# Editing a minibinder against the acetylase RimI

The target is ribosomal protein S18 acetylase RimI from Pseudomonadota: MTGNLVAAGKKTMTTLTIRPVEDADLPFIRSLSPTLAAKAGLSWHSDAVVQKFQDDYIDAMMAATDVRNATYVAVRGDEPLGFVHVREREDEVSGEMVATVPLLAVKDGAQGLGVGQALMAAAEDWTRANGFRLLHLEVFWNNAQGRHFYEKQGYLTETINLIKPLG

The starting binder is: MLSRREIRAAIRALPRSERRRLFRAALRLPYDLDAFARELRRSLRRYGAGAAGRRLSEEEARRGIDYLVGQFPSPFSLN

In silico complex, binder last:
């Protein structure tokens, strides 16, 4: 489950813990909105438009009270490193209840340490615990690092969304 | 008051373009439940879905918001 744990015999012990969100984590979670917005790579939209959408999206997701959901925070000691939000979703093809990850973010400086993998493992465990057989997500095409990360975790491409600026 | 199932069914009966419009409204109005309730009621009236013409409670608006924001994927989900 936990990424970046240092096995016995290594020089430095670093303990990564995945835990449920607490109210005190909400400012940290919101502080990662610019990091998420920056990965979009949408040259046809202003930075302000993209940032506002991401802020509104993260606020709406974190305000949920009437759907099955979970939010997990990755911490090292008292330092939060990232979070994941997972929730129920109705599959558009079959109508069955499945899960989706609308938000996964790792703070700058903590990337490459297995934090994202550990957070996604927690979301996948939540998905299985709820009896859902599919876990859905989307990632911008221009976020090549994100696409590669999910491919390594076994995610399959469902759709590709295309746009043509006609300026 | 409409149950979770009834709210979802009413929204599902709307055209996809209208559901997408309501999704965007839900992103703008997650803490202004009365405003979202009015937007949702307007859509339900226009298309004759669910509780058309009926004033919606804040709880019903929250149920609609929670459903809609989970139904439309956002590719902003990973950095």
């Amino acid at each position: 489950m936990t990424g970046n744990l240092v096995a016995a015999g290594k020089k430095t012990m670093t303990t990564l813990t995945i835990r449920p969100v607490e109210d005190a984590d909400l400012p940290f979670i919101r502080s990662l909105s610019p990091t998420l917005a920056a990965k979009a790579g949408l040259s046809w939209h202003s930075d302000a438009v993209v940032q506002k959408f991401q802020d509104d999206y993260i606020d709406a997701m974190m305000a949920a009270t009437d759907v099955r959901n979970a939010t997990y925070v990755a911490v090292r000691g008292d330092e939060p490193l990232g979070f994941v939000h997972v929730r129920e979703r109705e599959d558009e093809v079959s109508g069955e209840m499945v899960a989706t990850v609308p938000l996964l973010a790792v703070k700058d400086g903590a990337q490459g340490l297995g934090v994202g993998q550990a957070l996604m493992a927690a979301a996948e465990d939540w998905t299985r615990a709820n009896g859902f057989r599919l876990l859905h997500l989307e990632v911008f095409w221009n976020n090549a690092q994100g696409r590669h990360f999910y491919e390594k975790q076994g995610y399959l491409t469902e759709t590709i969304n295309l746009i043509k600026p006609l300026g | 008051m409409l149950s979770r199932r009834e709210i979802r069914a009413a929204i599902r009966a709307l055209p996809r373009s209208e559901r997408r419009r309501l999704f965007r409204a839900a992103l703008r109005l997650p803490y202004d439940l009365d405003a979202f309730a009015r937007e949702l009621r307007r859509s339900l009236r226009r298309y004759g879905a669910g509780a058309a013409g009926r004033r919606l409670s804040e709880e019903e608006a929250r149920r609609g918001i929670d459903y809609l924001v989970g139904q439309f994927p956002s590719p902003f989900s990973l950095n």

Every structure and binding outcome here is a computational prediction, not a measurement.

## The helical face

Round 1 makes Leu27Asn and Ser74Arg in the binder. Leu27, in helix 2, lies against target Phe53, Asp56 and Tyr57, and Ser74, in the tail, also touches that tyrosine. With both in place, predicted binding is far weaker than for the starting design. No reliable pose emerges, plausibly because the aromatic patch loses a hydrophobic partner and must accommodate a bulky charge.

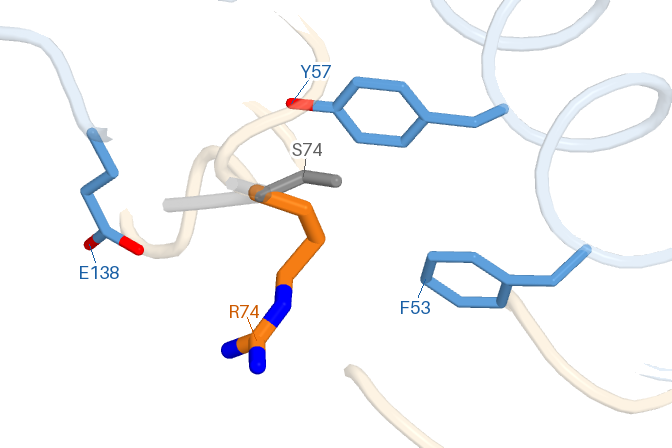
Ser74Arg is shown with the old side chain gray, the new one orange, and target Phe53, Tyr57 and Glu138 blue. Dashes in these pictures mark polar contacts in a single prediction; some don't hold up in repeat predictions, and the text doesn't count them.

Round 2 tries Arg4His and Phe23Met. Binder Arg4 makes a salt bridge to target Asp66 and hydrogen-bonds to its backbone, while Phe23 meets target Phe53 and Tyr57. With these introduced, computed affinity falls. The binder's placement becomes uncertain, and losing either the charge pair or the ring could be responsible.

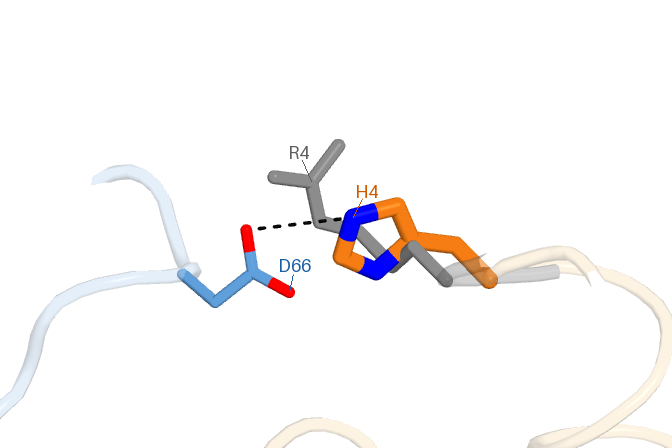
Arg4His is shown beside target Asp66.

Round 3 pairs Phe23Ile with Asp66Glu. Phe23 covers target Phe53 and Tyr57. The binder's own Asp66, in helix 4, touches target Ala64 and Asp66 and hydrogen-bonds to the backbone of target Thr65 and Asp66. In this variant, the modelled hold is far weaker. There is no dependable pose to inspect, but isoleucine may cover the rings poorly, and glutamate keeps a negative charge near a target acid.

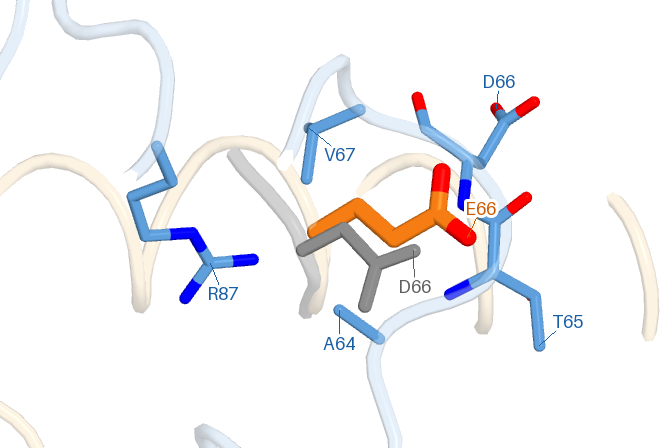
Asp66Glu is laid onto the earlier pose, with target Ala64, Thr65, Asp66, Val67 and Arg87.

Round 4 combines Arg16Gly and Leu27Arg. Arg16 pairs with target Glu92, and Leu27 sits on target Phe53, Asp56 and Tyr57. This binder is predicted to grip far worse, so the start remains the working design. The pose is again unresolved. Glycine may loosen helix 2, and arginine probably suits the aromatic patch poorly.

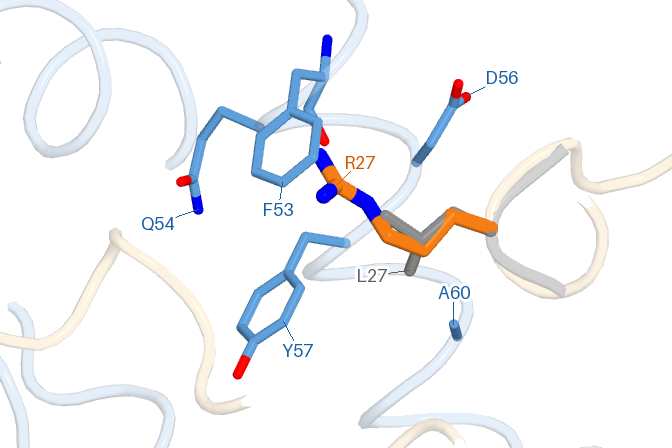
Leu27Arg is laid onto the earlier pose, near target Phe53, Asp56 and Tyr57.

Round 5 makes Asp66Ser alone, replacing the binder acid that rests against target Ala64 and Asp66. Predicted binding is far stronger, and the edit is kept. Serine retains those contacts and the hydrogen bond to the target Asp66 backbone, while its own backbone bonds to target Arg87. The likely benefit is keeping a small polar group while removing repulsion between two acids.

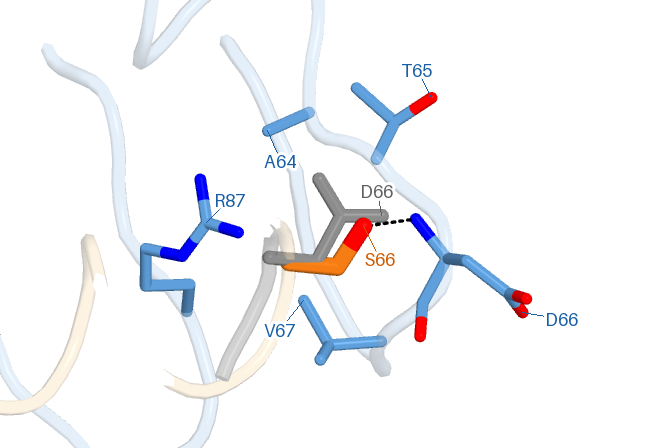
Asp66Ser is shown with target Ala64, Thr65, Asp66, Val67 and Arg87.

## The loops and neighboring helices

Round 6 introduces Pro30His and Ser77Thr. Pro30 touches target Ala60, and Ser77 at this stage only grazes target Leu36, Leu104 and Glu138. Computed affinity rises, and both edits carry forward. His30 reaches target Asp59 as well as Ala60. Thr77 contacts target Pro102 and Tyr150, hydrogen-bonding to that tyrosine and the target Glu138 backbone. Threonine's extra methyl may seat the hydroxyl better, though either edit could supply the gain.

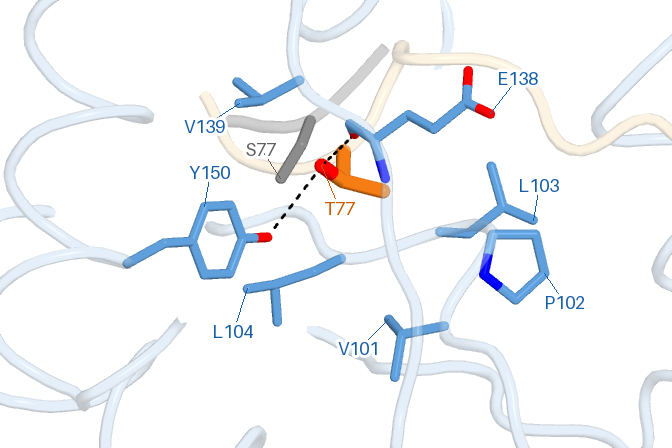
Ser77Thr is shown among target Pro102, Leu104, Glu138 and Tyr150.

Round 7 tests Ala10Arg in helix 1, where alanine has no lasting contact with RimI. The predicted hold is essentially unchanged, and alanine stays. Arginine finds no steady partner either, which probably explains the result.

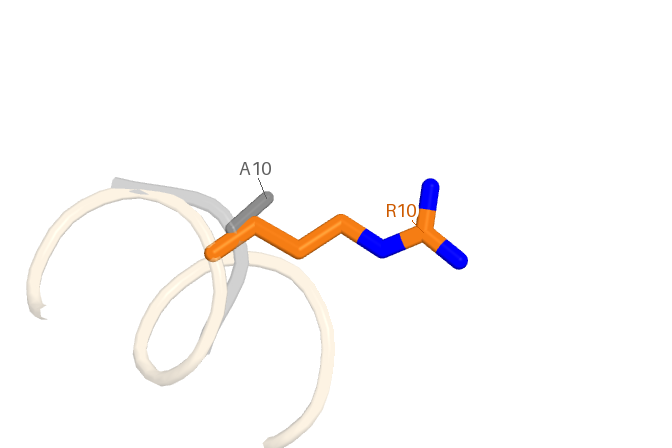
Ala10Arg is shown with no target residue close enough to draw.

Round 8 makes Phe72Asp and Ser74Ala. Phe72 brushes target Tyr57, while Ser74 lies against target Phe53 and Tyr57, bonding to the latter through its own backbone. This binder is expected to grip worse and is set aside. Ala74 preserves serine's contacts, Asp72 has no stable partner, and binder Phe76 trades target Ala37, Ala40 and Val50 for Tyr57. The edits may therefore act indirectly, by shifting the tail.

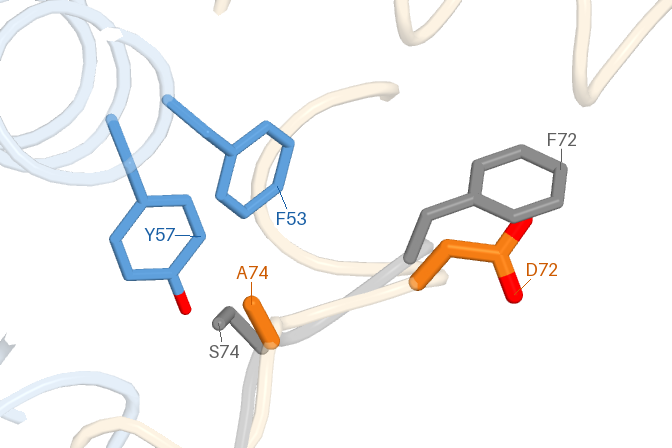
Ser74Ala and Phe72Asp are shown with target Phe53 and Tyr57.

Round 9 brings Arg5Glu and Val69Ile. Arg5 has no regular target partner, and Val69 touches target Met61. With these in place, modelled binding is stronger, and both join the working design. Glu5 stays off the interface, whereas Ile69 spans target Ala60, Met61 and Arg87. Better filling by the extra carbon is plausible, although the charge reversal could also contribute.

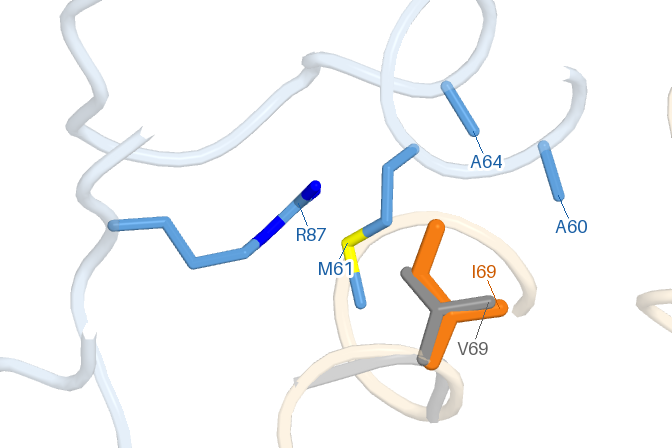
Val69Ile is shown with target Ala60, Met61, Ala64 and Arg87.

## The tail and helix 4

Round 10 combines Ile11Leu and Asn79Pro. Ile11 makes no persistent contact. Asn79 touches target Thr35, Leu36, Lys39 and Ala105, hydrogen-bonding to that threonine and the target Val106 backbone. Predicted affinity rises, and both are retained. Leu11 remains unengaged, while Pro79 settles somewhere new, on target Gly146 and Phe149. The rearranged tail may benefit from laying a nonpolar ring on that surface, but neither edit is tested alone.

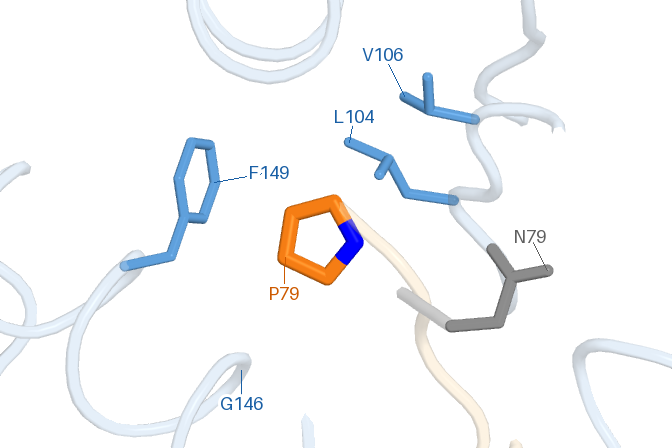
Asn79Pro is shown with the old binder laid onto the new pose, near target Leu104, Val106, Gly146 and Phe149.

Round 11 tries Phe72Tyr and Pro73Lys. The Phe72 backbone bonds to target Tyr57, and Pro73 rests on target Pro102, His136 and Glu138. In this variant, the computed hold is far weaker, so neither is kept. Tyr72 only skims target Tyr57 and Glu92. Lys73 bonds through its backbone to target Tyr57 but reproduces none of proline's packing, a likely source of the loss.

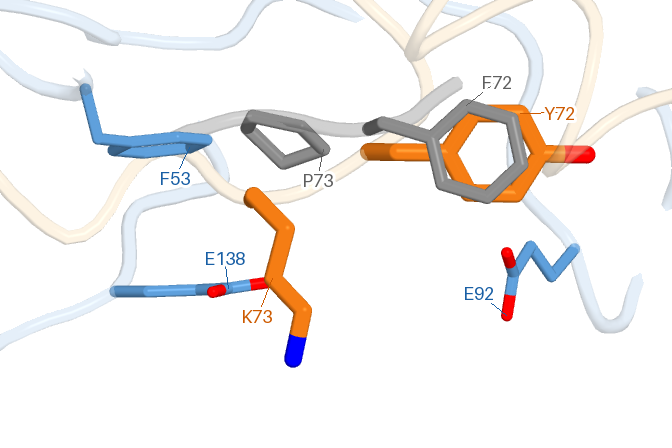
Pro73Lys and Phe72Tyr are shown with the old binder laid onto the new pose, near target Phe53, Glu92 and Glu138.

Round 12 makes Tyr31Phe, Arg62Leu and Phe76Met. Tyr31 hydrogen-bonds to target Asp59, and Arg62 lacks a steady partner. Phe76 fills a pocket of target Leu36, Ala37, Ala40, Val50, Phe53, Gln54 and Phe140. This binder is predicted to grip worse and is dropped. Phe31 touches target Asp59 and Ala63, and Leu62 reaches target Ala64 and Asp66, but Met76 loses target Ala37, Ala40 and Val50. An underfilled pocket is one possible cause, and the missing tyrosine hydrogen bond is another.

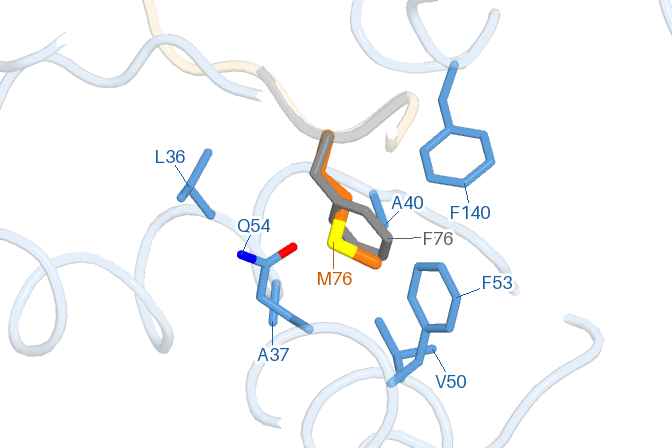
Phe76Met is shown among target Leu36, Ala37, Ala40, Val50, Phe53, Gln54 and Phe140.

Round 13 introduces Arg63Tyr, Ser74Pro and Leu78Val. Arg63 pairs with target Asp66. Ser74 touches target Tyr57 and Leu103, its backbone bonding to target Tyr57 and Pro102. Leu78 meets target Thr35, Lys39, Ala105 and Gln111 and pairs its backbone with target Leu104 and Val106. Predicted binding is stronger than for the working design, and all three carry forward.

Tyr63 now rests on target Val67, and Pro74 on target Phe53, Tyr57 and Pro102. Val78 keeps the backbone pairing and exchanges target Ala105 for Leu36. Proline may stiffen the tail, and valine favors an extended backbone, but the contributions cannot be separated.

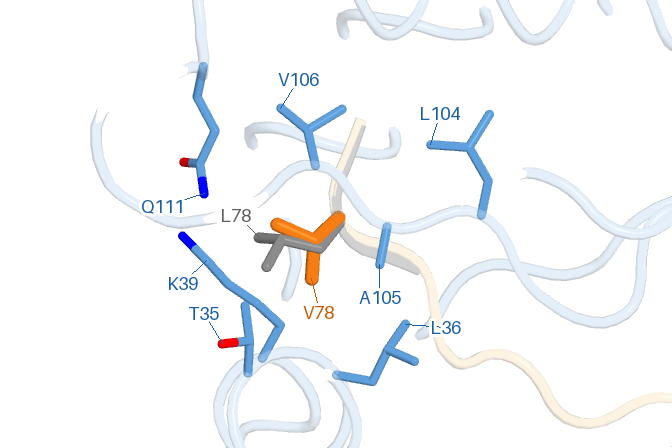
Leu78Val is shown with target Thr35, Leu36, Lys39, Leu104 and Val106.

Round 14 tests Tyr63Asn and Val78Leu. Tyr63 covers target Val67, while Val78 lies beside the target's Leu104 to Val106 strand. Computed affinity falls steeply, and both are discarded. Asn63 hardly reaches target Asp66, and Leu78 keeps its backbone bonds but loses target Gln111. Binder Arg4 and His30 also lose contacts. Since leucine served in earlier working designs, losing the large side chain at 63 seems the likelier cause.

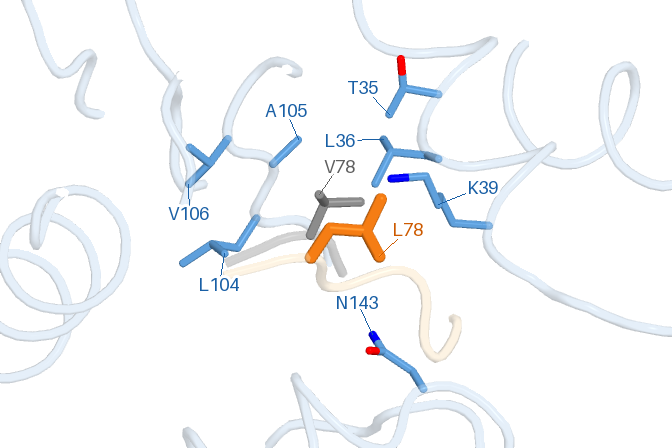
Val78Leu is shown with target Thr35, Leu36, Lys39, Leu104 and Val106.

## The target's acidic patches and strands

Round 15 makes Arg16Lys and Val78Asn. Arg16 forms a salt bridge with target Glu92, and Val78 contacts target Thr35, Leu36, Lys39 and Gln111. The modelled hold is about the same, and neither is adopted. Lys16 loses the bridge. Asn78 packs only against target Lys39, but keeps the strand pairing and adds a hydrogen bond to the target Val106 backbone. This suggests that backbone pairing matters more here than a hydrophobic side chain.

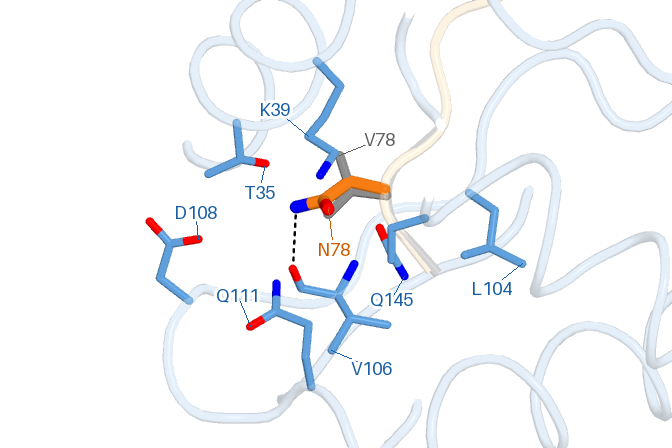
Val78Asn is shown with target Thr35, Lys39, Leu104, Val106 and Gln111.

Round 16 tries Arg4Ser, replacing an arginine that engages both the carboxylate and backbone of target Asp66. This binder is expected to grip about the same, and arginine stays. Ser4 makes no lasting contact, but binder Arg62 picks up a salt bridge to the same acid, perhaps compensating. That casts suspicion on Phe23Met in round 2, although the surrounding sequence differs.

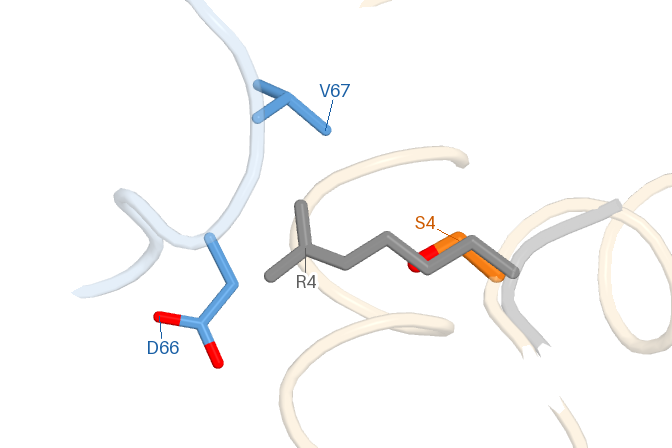
Arg4Ser is shown with target Asp66 and Val67.

Round 17 makes Pro73Glu, where proline sits against target Pro102 and His136. With it in place, predicted binding is far weaker, and proline stays. Glu73 forms a salt bridge with target Arg89 and hydrogen bonds to target Thr100 and His136, but also approaches target Glu138. Charge repulsion and lost rigidity probably outweigh the new bonds.

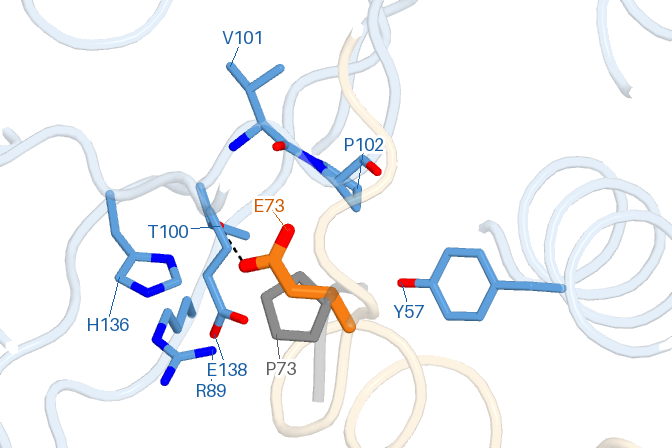
Pro73Glu is shown with target Arg89, Thr100, Pro102, His136 and Glu138.

## The whole interface

The best design comes from round 13. It carries Arg5Glu, Ile11Leu, Pro30His, Arg63Tyr, Asp66Ser, Val69Ile, Ser74Pro, Ser77Thr, Leu78Val and Asn79Pro, with a confidently modelled interface and far stronger predicted binding than the start.

Its sequence is: MLSREEIRAALRALPRSERRRLFRAALRLHYDLDAFARELRRSLRRYGAGAAGRRLSEEEARYGISYLIGQFPPPFTVP

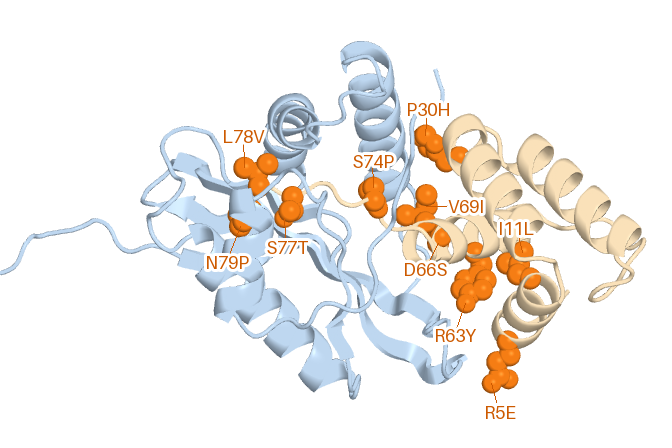
The final complex shows the target pale blue, the binder pale orange, and side chains that differ from the start as orange spheres.

In the binder's helices, the predictions favor hydrophobic Phe23 and Leu27 over target Phe53 and Tyr57, and Ile69 against target Met61. A large residue at binder position 63 appears useful, and the clearest single gain comes from small, neutral Ser66 facing target Asp66.

In the tail, they favor prolines at 73, 74 and 79, aromatic Phe76 in the pocket, Thr77 bonding to target Tyr150, and a residue at 78 whose backbone pairs with target Leu104 and Val106. Most of these preferences are inferred from combined edits.

The salt bridges from binder Arg4 and Arg16 each look dispensable. The predictions argue against an acid at binder position 66, a charge replacing Pro73, polar replacements for Leu27, and giving up the rings of Phe23 or Phe76.